# Fitting an antibody to the helix and strands of FeoA

The antibody Fv studied here covered a helix and the neighboring strands of FeoA, an iron transport protein from Bacillales. This surface mixed hydrophobic side chains with charged ones. All structures, and all verdicts on whether binding rose, fell or held, came from computation rather than measurement.

Target sequence: MILTDIHAGQKARITNTNMMSELVQRRLLDFGIMEGTLIKIKRILPLGGPIAIEAEGQLIGIRRCDAKMMRVEIV

Starting design: VH: QVQLVQSGAEVKKPGASVKVSCKASGYDFRWGLMHWVRQAPGQGLEWMGYINPVLRNTKYNEKFRGKATMTSDTSASTAYMELSSLRSDDTAVYYCARTLIDGPALDYWGQGTTVTVSS VL: DIVMTQSPSTLSASVGDRVTITCKASQDIENALAWYQQKPGKAPKLLISDADSLESGVPSRFSGSGSGTEFTLTISSLQPDDFATYFCQQYYKYPWTFGQGTKLEIK

Computed backbone of the complex, before any changes:
């Protein structure tokens, strides 16, 4: 499933980032976010806004276009 | 109201070291990376590297590896950069600047710290 | 390292003029390009990210365009507050690199 399939308050594990742009993959890695990372969906901002996730003690926003390219599994 | 406040100007002799601080406010320090950028007098900007204040891992421009050491204190919302074995060509203004993962560029900058190395 | 080359190095213009500054990357950087404004004695200020996305609070007379290796910053009607040095910067690949700057001066 993809990150946009997950609801606020749910936890997931990132399973694949290969479909994301190289730039986005490098930025995620700079924040310690990669395949195997546990995330929690904090908020889904309205009007096509970003999805706020908590990972590695950090709150980060993921644009919807990038979130559609991130594969995850519910944990 | 994001604000990055750097420590004051420093005058040092060759061979000394200096530690510049950058205190963040108006956002959670853990939400971003802290970068350091150098500007020598009358010259352009050079990216020196970053620190992740949560994981405390760093990425250095190889030009500054061994010269600069980046650290952080998350409880004080403060990043540090130490310059060792100072030389006259280390004379510059040093900026801290942040990124967020969804902010693709250096969106907030400190006021700069002038480090002058003279004999 | 990706070399960012700006042209011109110095640009003289009058209030009301339309000015264009160019930035060329030594390899394809997609849209990973920012523009900064710096006034004497001040920190750089982010104007544009992702080549064409105007930062909040930046006047709409500023615009960016380009992708790949060639990028432009345009000021549609120059104001007194716009006389400064402008830098482009790539964030596609480490190390991040800046152009050498373009000084925009009053004619």

HC and LC mark the antibody's heavy and light chains, each numbered sequentially; residues without a chain label belong to FeoA. Initially, HC Y50, HC N52 and LC Y94 hydrogen-bonded to D30 on the helix, while HC W31 and HC D102 lay against the strand running from L59 to I62.

## Between helix and strand

The first variant carried HC I101F, in CDR-H3, where isoleucine had touched F31 and I60. The predicted effect was strongly positive. Phenylalanine kept those contacts, reached V24, R27, L28 and I62, and hydrogen-bonded to R27 through its backbone. HC N57 also gained a bond to the D30 backbone. The larger ring probably filled the hydrophobic space between helix and strand more completely. This variant became the working design.

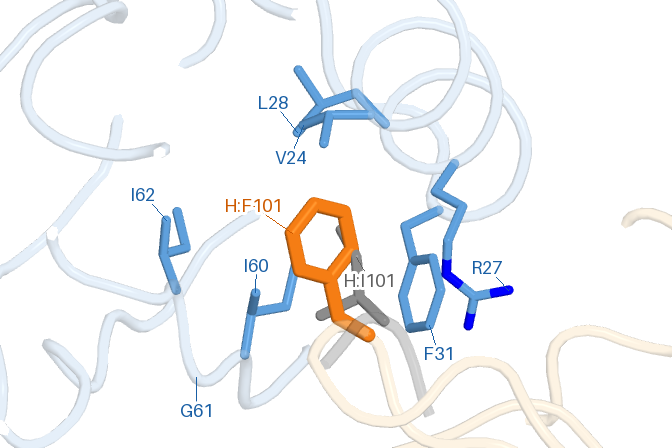
HC I101F, with the old side chain gray, the new one orange, and target residues including V24, R27, L28, F31, I60 and I62 blue. Dashes in these pictures mark polar contacts in a single prediction; a bond that most other predictions lack is treated as absent in the text.

Next came HC R30I, HC Y50N and HC N52R. The original residues had bonded to the L59 backbone, to D30, and to Q58 and the D30 backbone, respectively. The calculation strongly disfavored the combination, and it was dropped. No reliable pose emerged, so disruption around D30 was only a possible explanation.

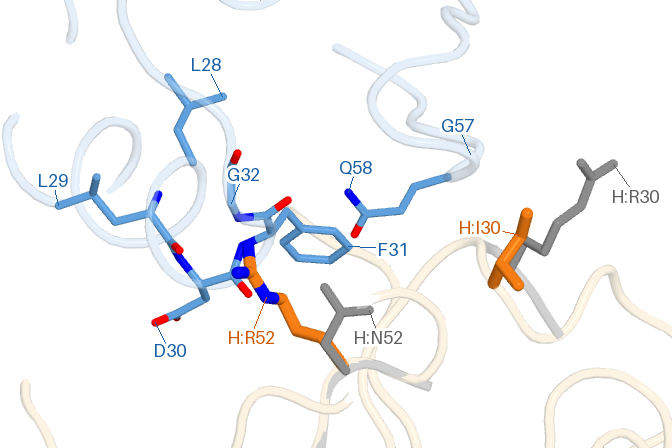
HC N52R and HC R30I, laid onto the earlier pose near target L29, D30, F31 and Q58.

Another variant combined HC V54H, HC F101T and HC P104Q. Valine had rested on G57 and Q58, phenylalanine in its hydrophobic pocket, and proline on R27. The predicted effect was negative, so the working design stood. Histidine added a bond to the E56 backbone and glutamine reached F31, but threonine touched only P50 and G61. Emptying the pocket may have outweighed these gains and new backbone bonds to the strand.

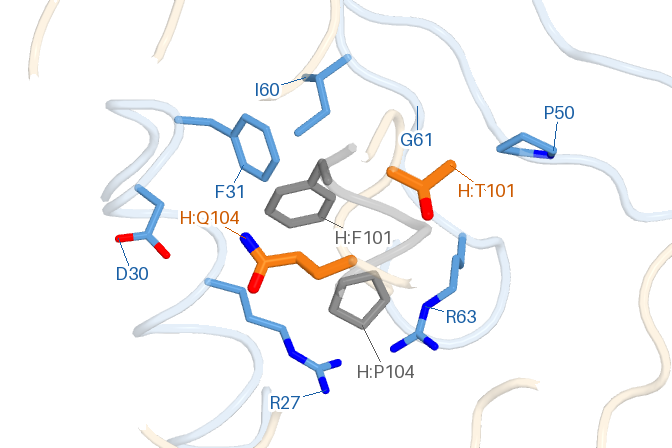
HC F101T and HC P104Q with target R27, F31, P50, I60 and G61.

## CDR-H3 and its neighboring loops

HC A105S added a hydroxyl where alanine had made no lasting target contact. It was disfavored by the calculation and set aside. Serine grazed R27, the HC G103 backbone bonded to that arginine, and LC Y94 reached R26. These added contacts did not explain the result.

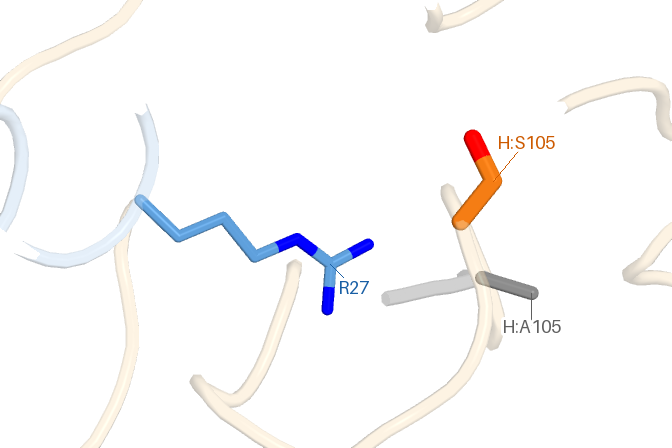
HC A105S beside target R27.

HC T99D replaced a threonine that had only brushed R27. The predicted effect was positive, and the substitution joined the working design. Aspartate formed a salt bridge with R27, and pairing these opposite charges apparently outweighed the loss of the bond between HC N52 and the D30 backbone.

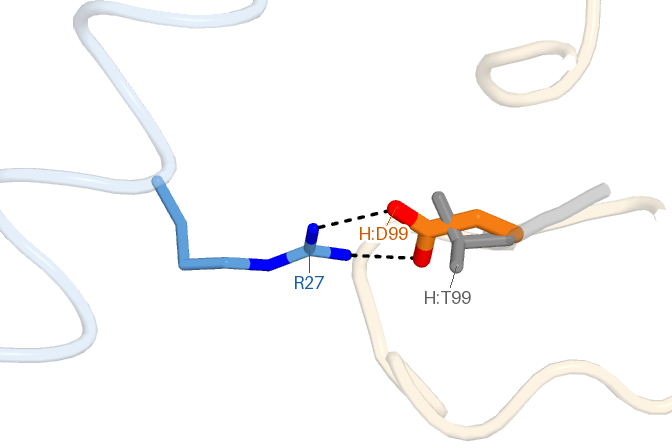
HC T99D beside target R27.

HC F101N, HC D102N and LC Y92F were tried together. Phenylalanine had filled the pocket, aspartate had touched G61 and bonded through its backbone to R63, and the tyrosine backbone had bonded to R26. This variant was strongly disfavored and discarded. The R26 bond survived, but both asparagines made only glancing contacts. A small polar residue was probably a poor replacement for the pocket's aromatic ring, though its share of the loss was not isolated.

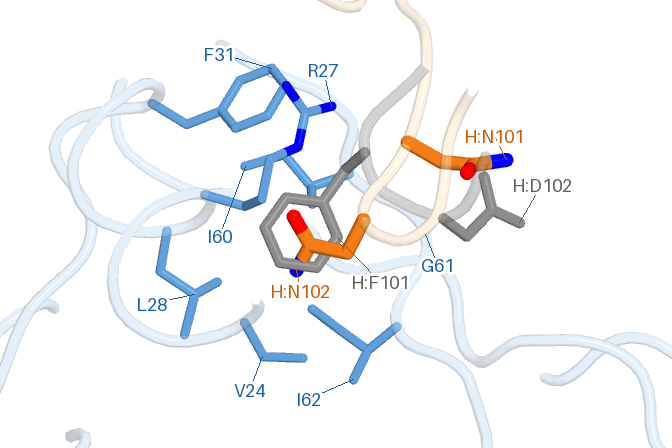
HC F101N and HC D102N with target R27, L28, F31, I60, G61 and I62.

The next substitutions were HC W31F, HC N52Y and HC G103A. Tryptophan had covered L59 and I60, asparagine had bonded to Q58, and glycine had skimmed R63. Their predicted effect was strongly negative, and none was kept. Crowding by tyrosine or alanine was conceivable, but there was no dependable pose to show it.

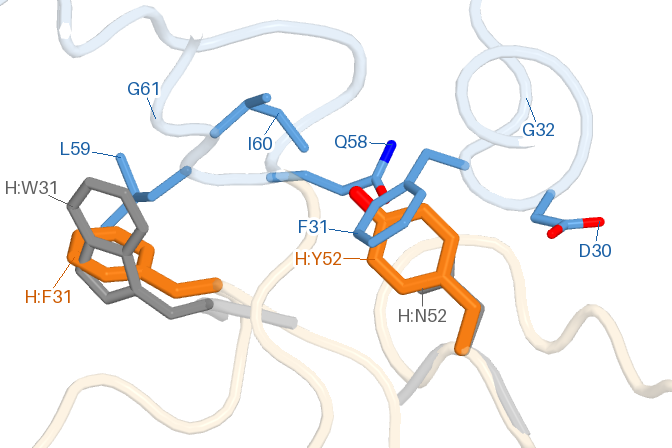
HC W31F and HC N52Y, laid onto the earlier pose near target D30, F31, Q58, L59 and I60.

HC W31Y, HC N57Y and HC D102T changed residues that had contacted L59 and I60, the D30 backbone, and G61 and R63, respectively. The calculation disfavored the set, leaving the working design unchanged. HC Y57 bonded to the backbone from L29 to G32 and threonine to that of G61, while HC Y31 lost I60. The extra hydrogen bonds may not have repaid the cost of taking polar groups out of water.

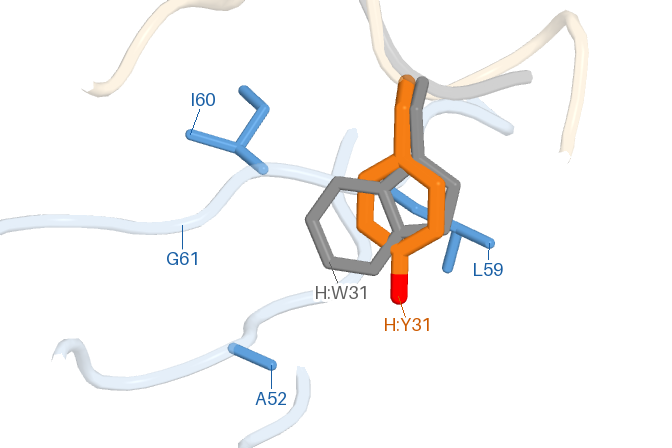
HC W31Y with target A52, L59, I60 and G61.

HC P104L exchanged the proline lying against R27 for leucine. The predicted effect was large and negative, so proline stayed. Leucine found no stable contact, HC R30 stopped packing against L59, and HC L55 left E56 and Q58. Because proline restricts the backbone, it may have held CDR-H3 in a shape that seated the other loops too.

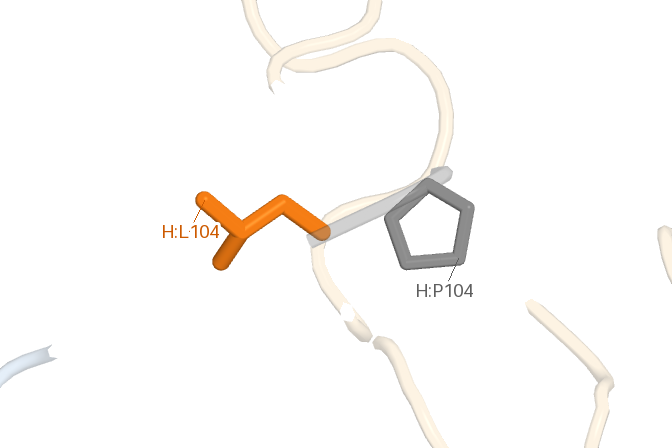
HC P104L, with the old binder laid onto the new pose and no target residue close enough to draw.

In HC L100I, a leucine whose backbone had bonded to R27 gave way to its isomer. The calculation disfavored this change, and leucine was retained. Isoleucine lost the bond and only grazed R27, perhaps because branching next to the backbone altered the loop's geometry.

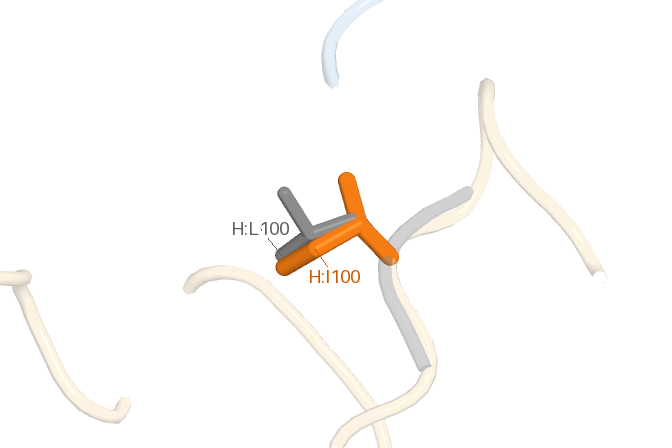
HC L100I, with no target residue near enough to be shown.

## The light chain and the interface rim

A further variant joined HC N57R, LC E30K and LC W96Y. Asparagine had bonded to the D30 backbone, glutamate had lacked a steady partner, and tryptophan had brushed R27. The calculation favored it, and all three entered the working design. Arginine bonded to the L29 backbone, tyrosine packed against and hydrogen-bonded to R26, and lysine remained free of steady contact. The LC Y91 backbone also bonded to R26, and HC N52 regained its D30 backbone bond. Better engagement of the helix plausibly helped, but no single substitution could be credited.

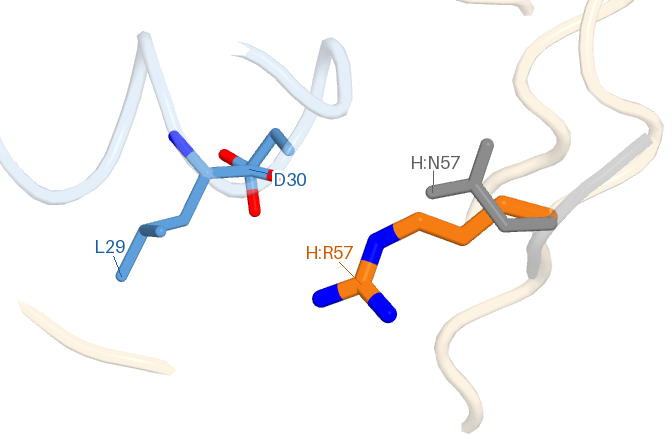
HC N57R near target L29 and D30.

HC W31V shrank the side chain covering L59 and I60. The predicted effect was about neutral, and the working design kept tryptophan. Valine only skimmed F31 and L59, HC D28 lost L59, and HC R30 lost a salt bridge with E54. These contacts apparently contributed little on balance.

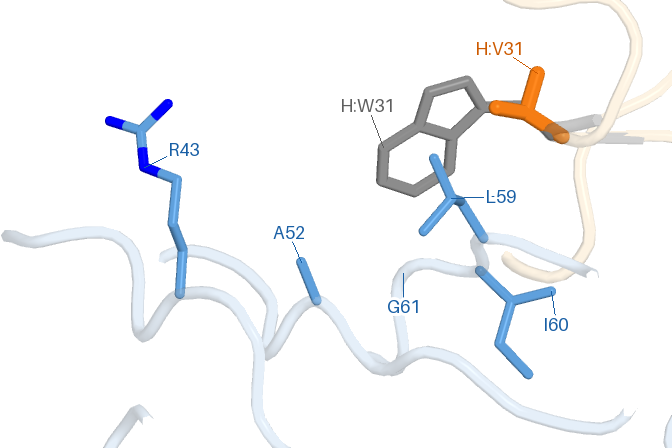
HC W31V with target R43, A52, L59, I60 and G61.

LC Y92E replaced a tyrosine that had bonded to E22 and, through its backbone, to R26. Predicted binding was essentially unchanged, and the variant was not adopted. Glutamate sat near the like-charged E22, and LC Y96 stopped packing against R26. The backbone bond persisted, suggesting that it mattered more here than the side chain.

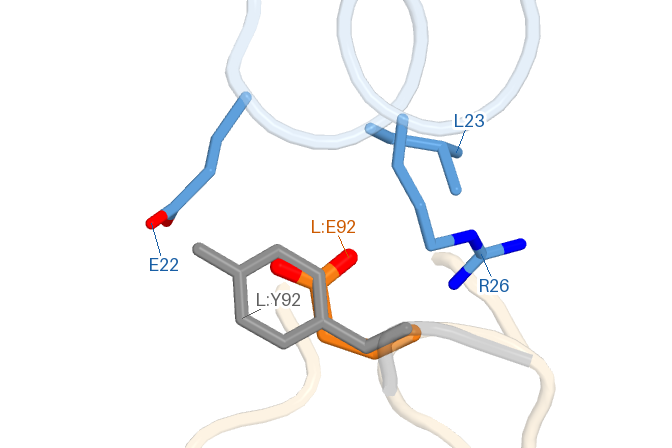
LC Y92E near target E22, L23 and R26.

HC L33Y, HC L55V and LC D50T altered the leucines touching F31 and Q58 and an aspartate salt-bridged to R63. Strongly disfavored by the calculation, the variant was left behind. It could not be placed reliably on FeoA, so crowding at F31 and loss of the charge pair remained guesses.

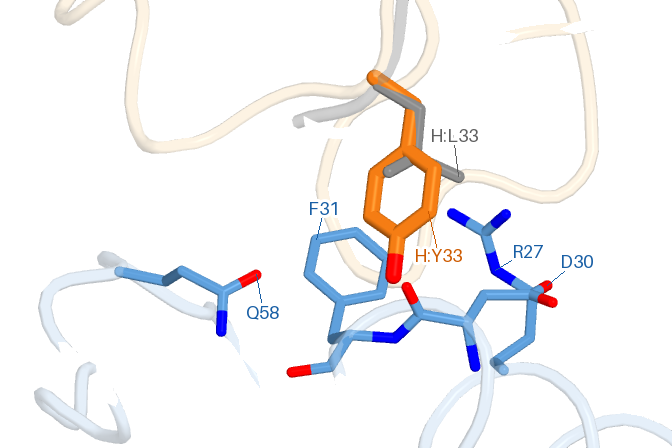
HC L33Y, laid onto the earlier pose near target R27, D30, F31 and Q58.

HC W31F was then combined with LC Y92H and LC K93G. Tryptophan had lain on L59 and I60, tyrosine had bonded to E22 and R26, and lysine had grazed R26. The calculation showed no clear preference, so nothing was carried forward. The E22 bond and the packing of LC Y96 against R26 disappeared. However, phenylalanine kept the strand contacts and histidine the backbone bond to R26, which may have sufficed.

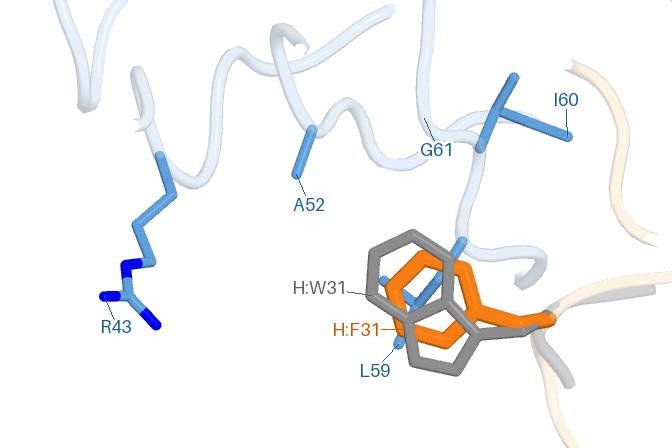
HC W31F with target R43, A52, L59, I60 and G61.

## Around the target's charged residues

Another variant brought HC W31F together with HC L100R and HC D107E. Tryptophan had touched L59 and I60, the leucine backbone had bonded to R27, and aspartate had made no steady contact. The predicted effect was roughly neutral, and the working design stood. HC F31 touched only L59, glutamate found no partner, and arginine kept the R27 bond despite approaching the like-charged R63. HC F101 traded R27 and L28 for P50, A52 and a backbone bond with G61, so gains and losses may have cancelled.

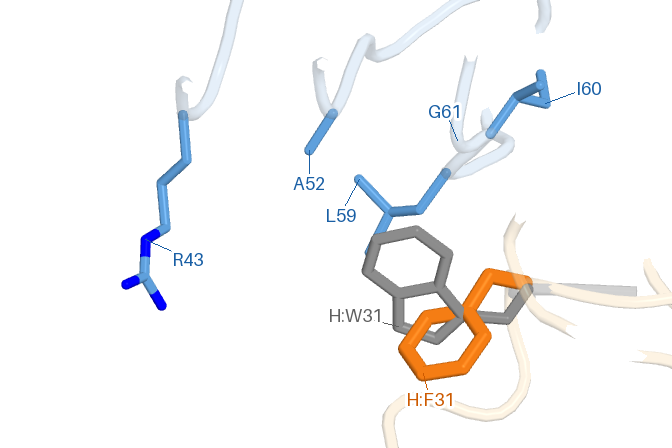
HC W31F beside target A52, L59 and I60.

HC Y50T, LC Y94F and LC Y96G changed tyrosines along the helix: the first two had hydrogen-bonded to D30, and the third to R26. The predicted effect was strongly negative, and the tyrosines stayed. Threonine and glycine made no lasting contact, while phenylalanine touched D30 without bonding to it. Removing the hydroxyls together probably dismantled the polar network on the helix.

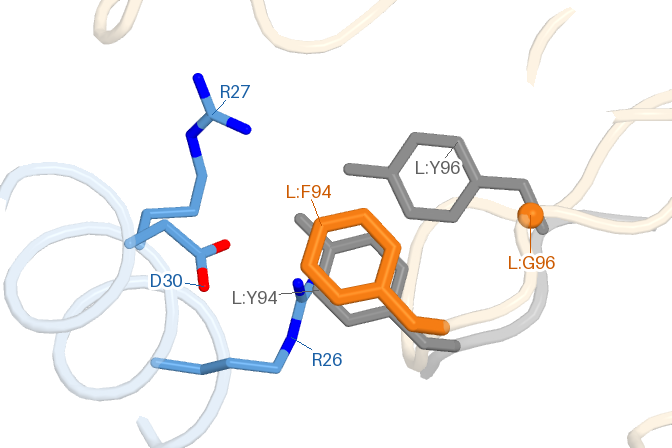
LC Y94F and LC Y96G with target R26, R27 and D30.

## The whole interface

The best design carried HC N57R, HC T99D, HC I101F, LC E30K and LC W96Y, and the calculation strongly favored it over the start.

Final design: VH: QVQLVQSGAEVKKPGASVKVSCKASGYDFRWGLMHWVRQAPGQGLEWMGYINPVLRRTKYNEKFRGKATMTSDTSASTAYMELSSLRSDDTAVYYCARDLFDGPALDYWGQGTTVTVSS VL: DIVMTQSPSTLSASVGDRVTITCKASQDIKNALAWYQQKPGKAPKLLISDADSLESGVPSRFSGSGSGTEFTLTISSLQPDDFATYFCQQYYKYPYTFGQGTKLEIK

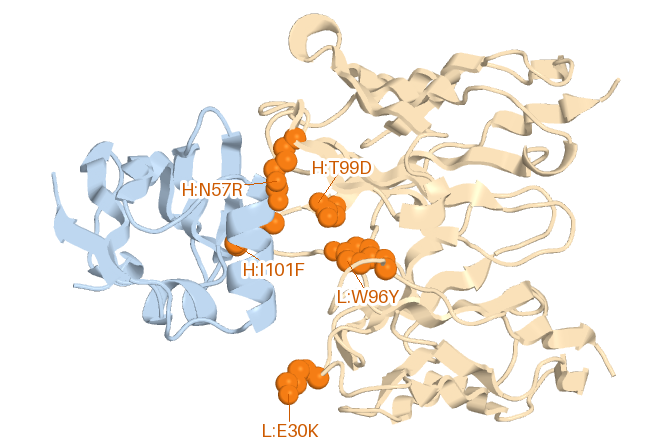
The final complex, with the target pale blue, the binder pale orange, and side chains that differ from the start as orange spheres.

The predictions most clearly favored a large hydrophobic ring at HC 101, between FeoA's helix and strand, and an acidic side chain at HC 99 to pair with R27. Around them, proline at HC 104, leucine at HC 100 and alanine at HC 105 were preferred to leucine, isoleucine and serine, respectively, possibly because they preserved the loop's shape.

Evidence from combined substitutions also favored tyrosines at HC 50, LC 94 and LC 96, offering hydroxyls to D30 and R26. HC 31 and LC 92 tolerated quite different side chains. The calculation disfavored variants that put small polar residues in the pocket or stripped away those tyrosines, and extra hydrogen bonds alone did not ensure better predicted binding.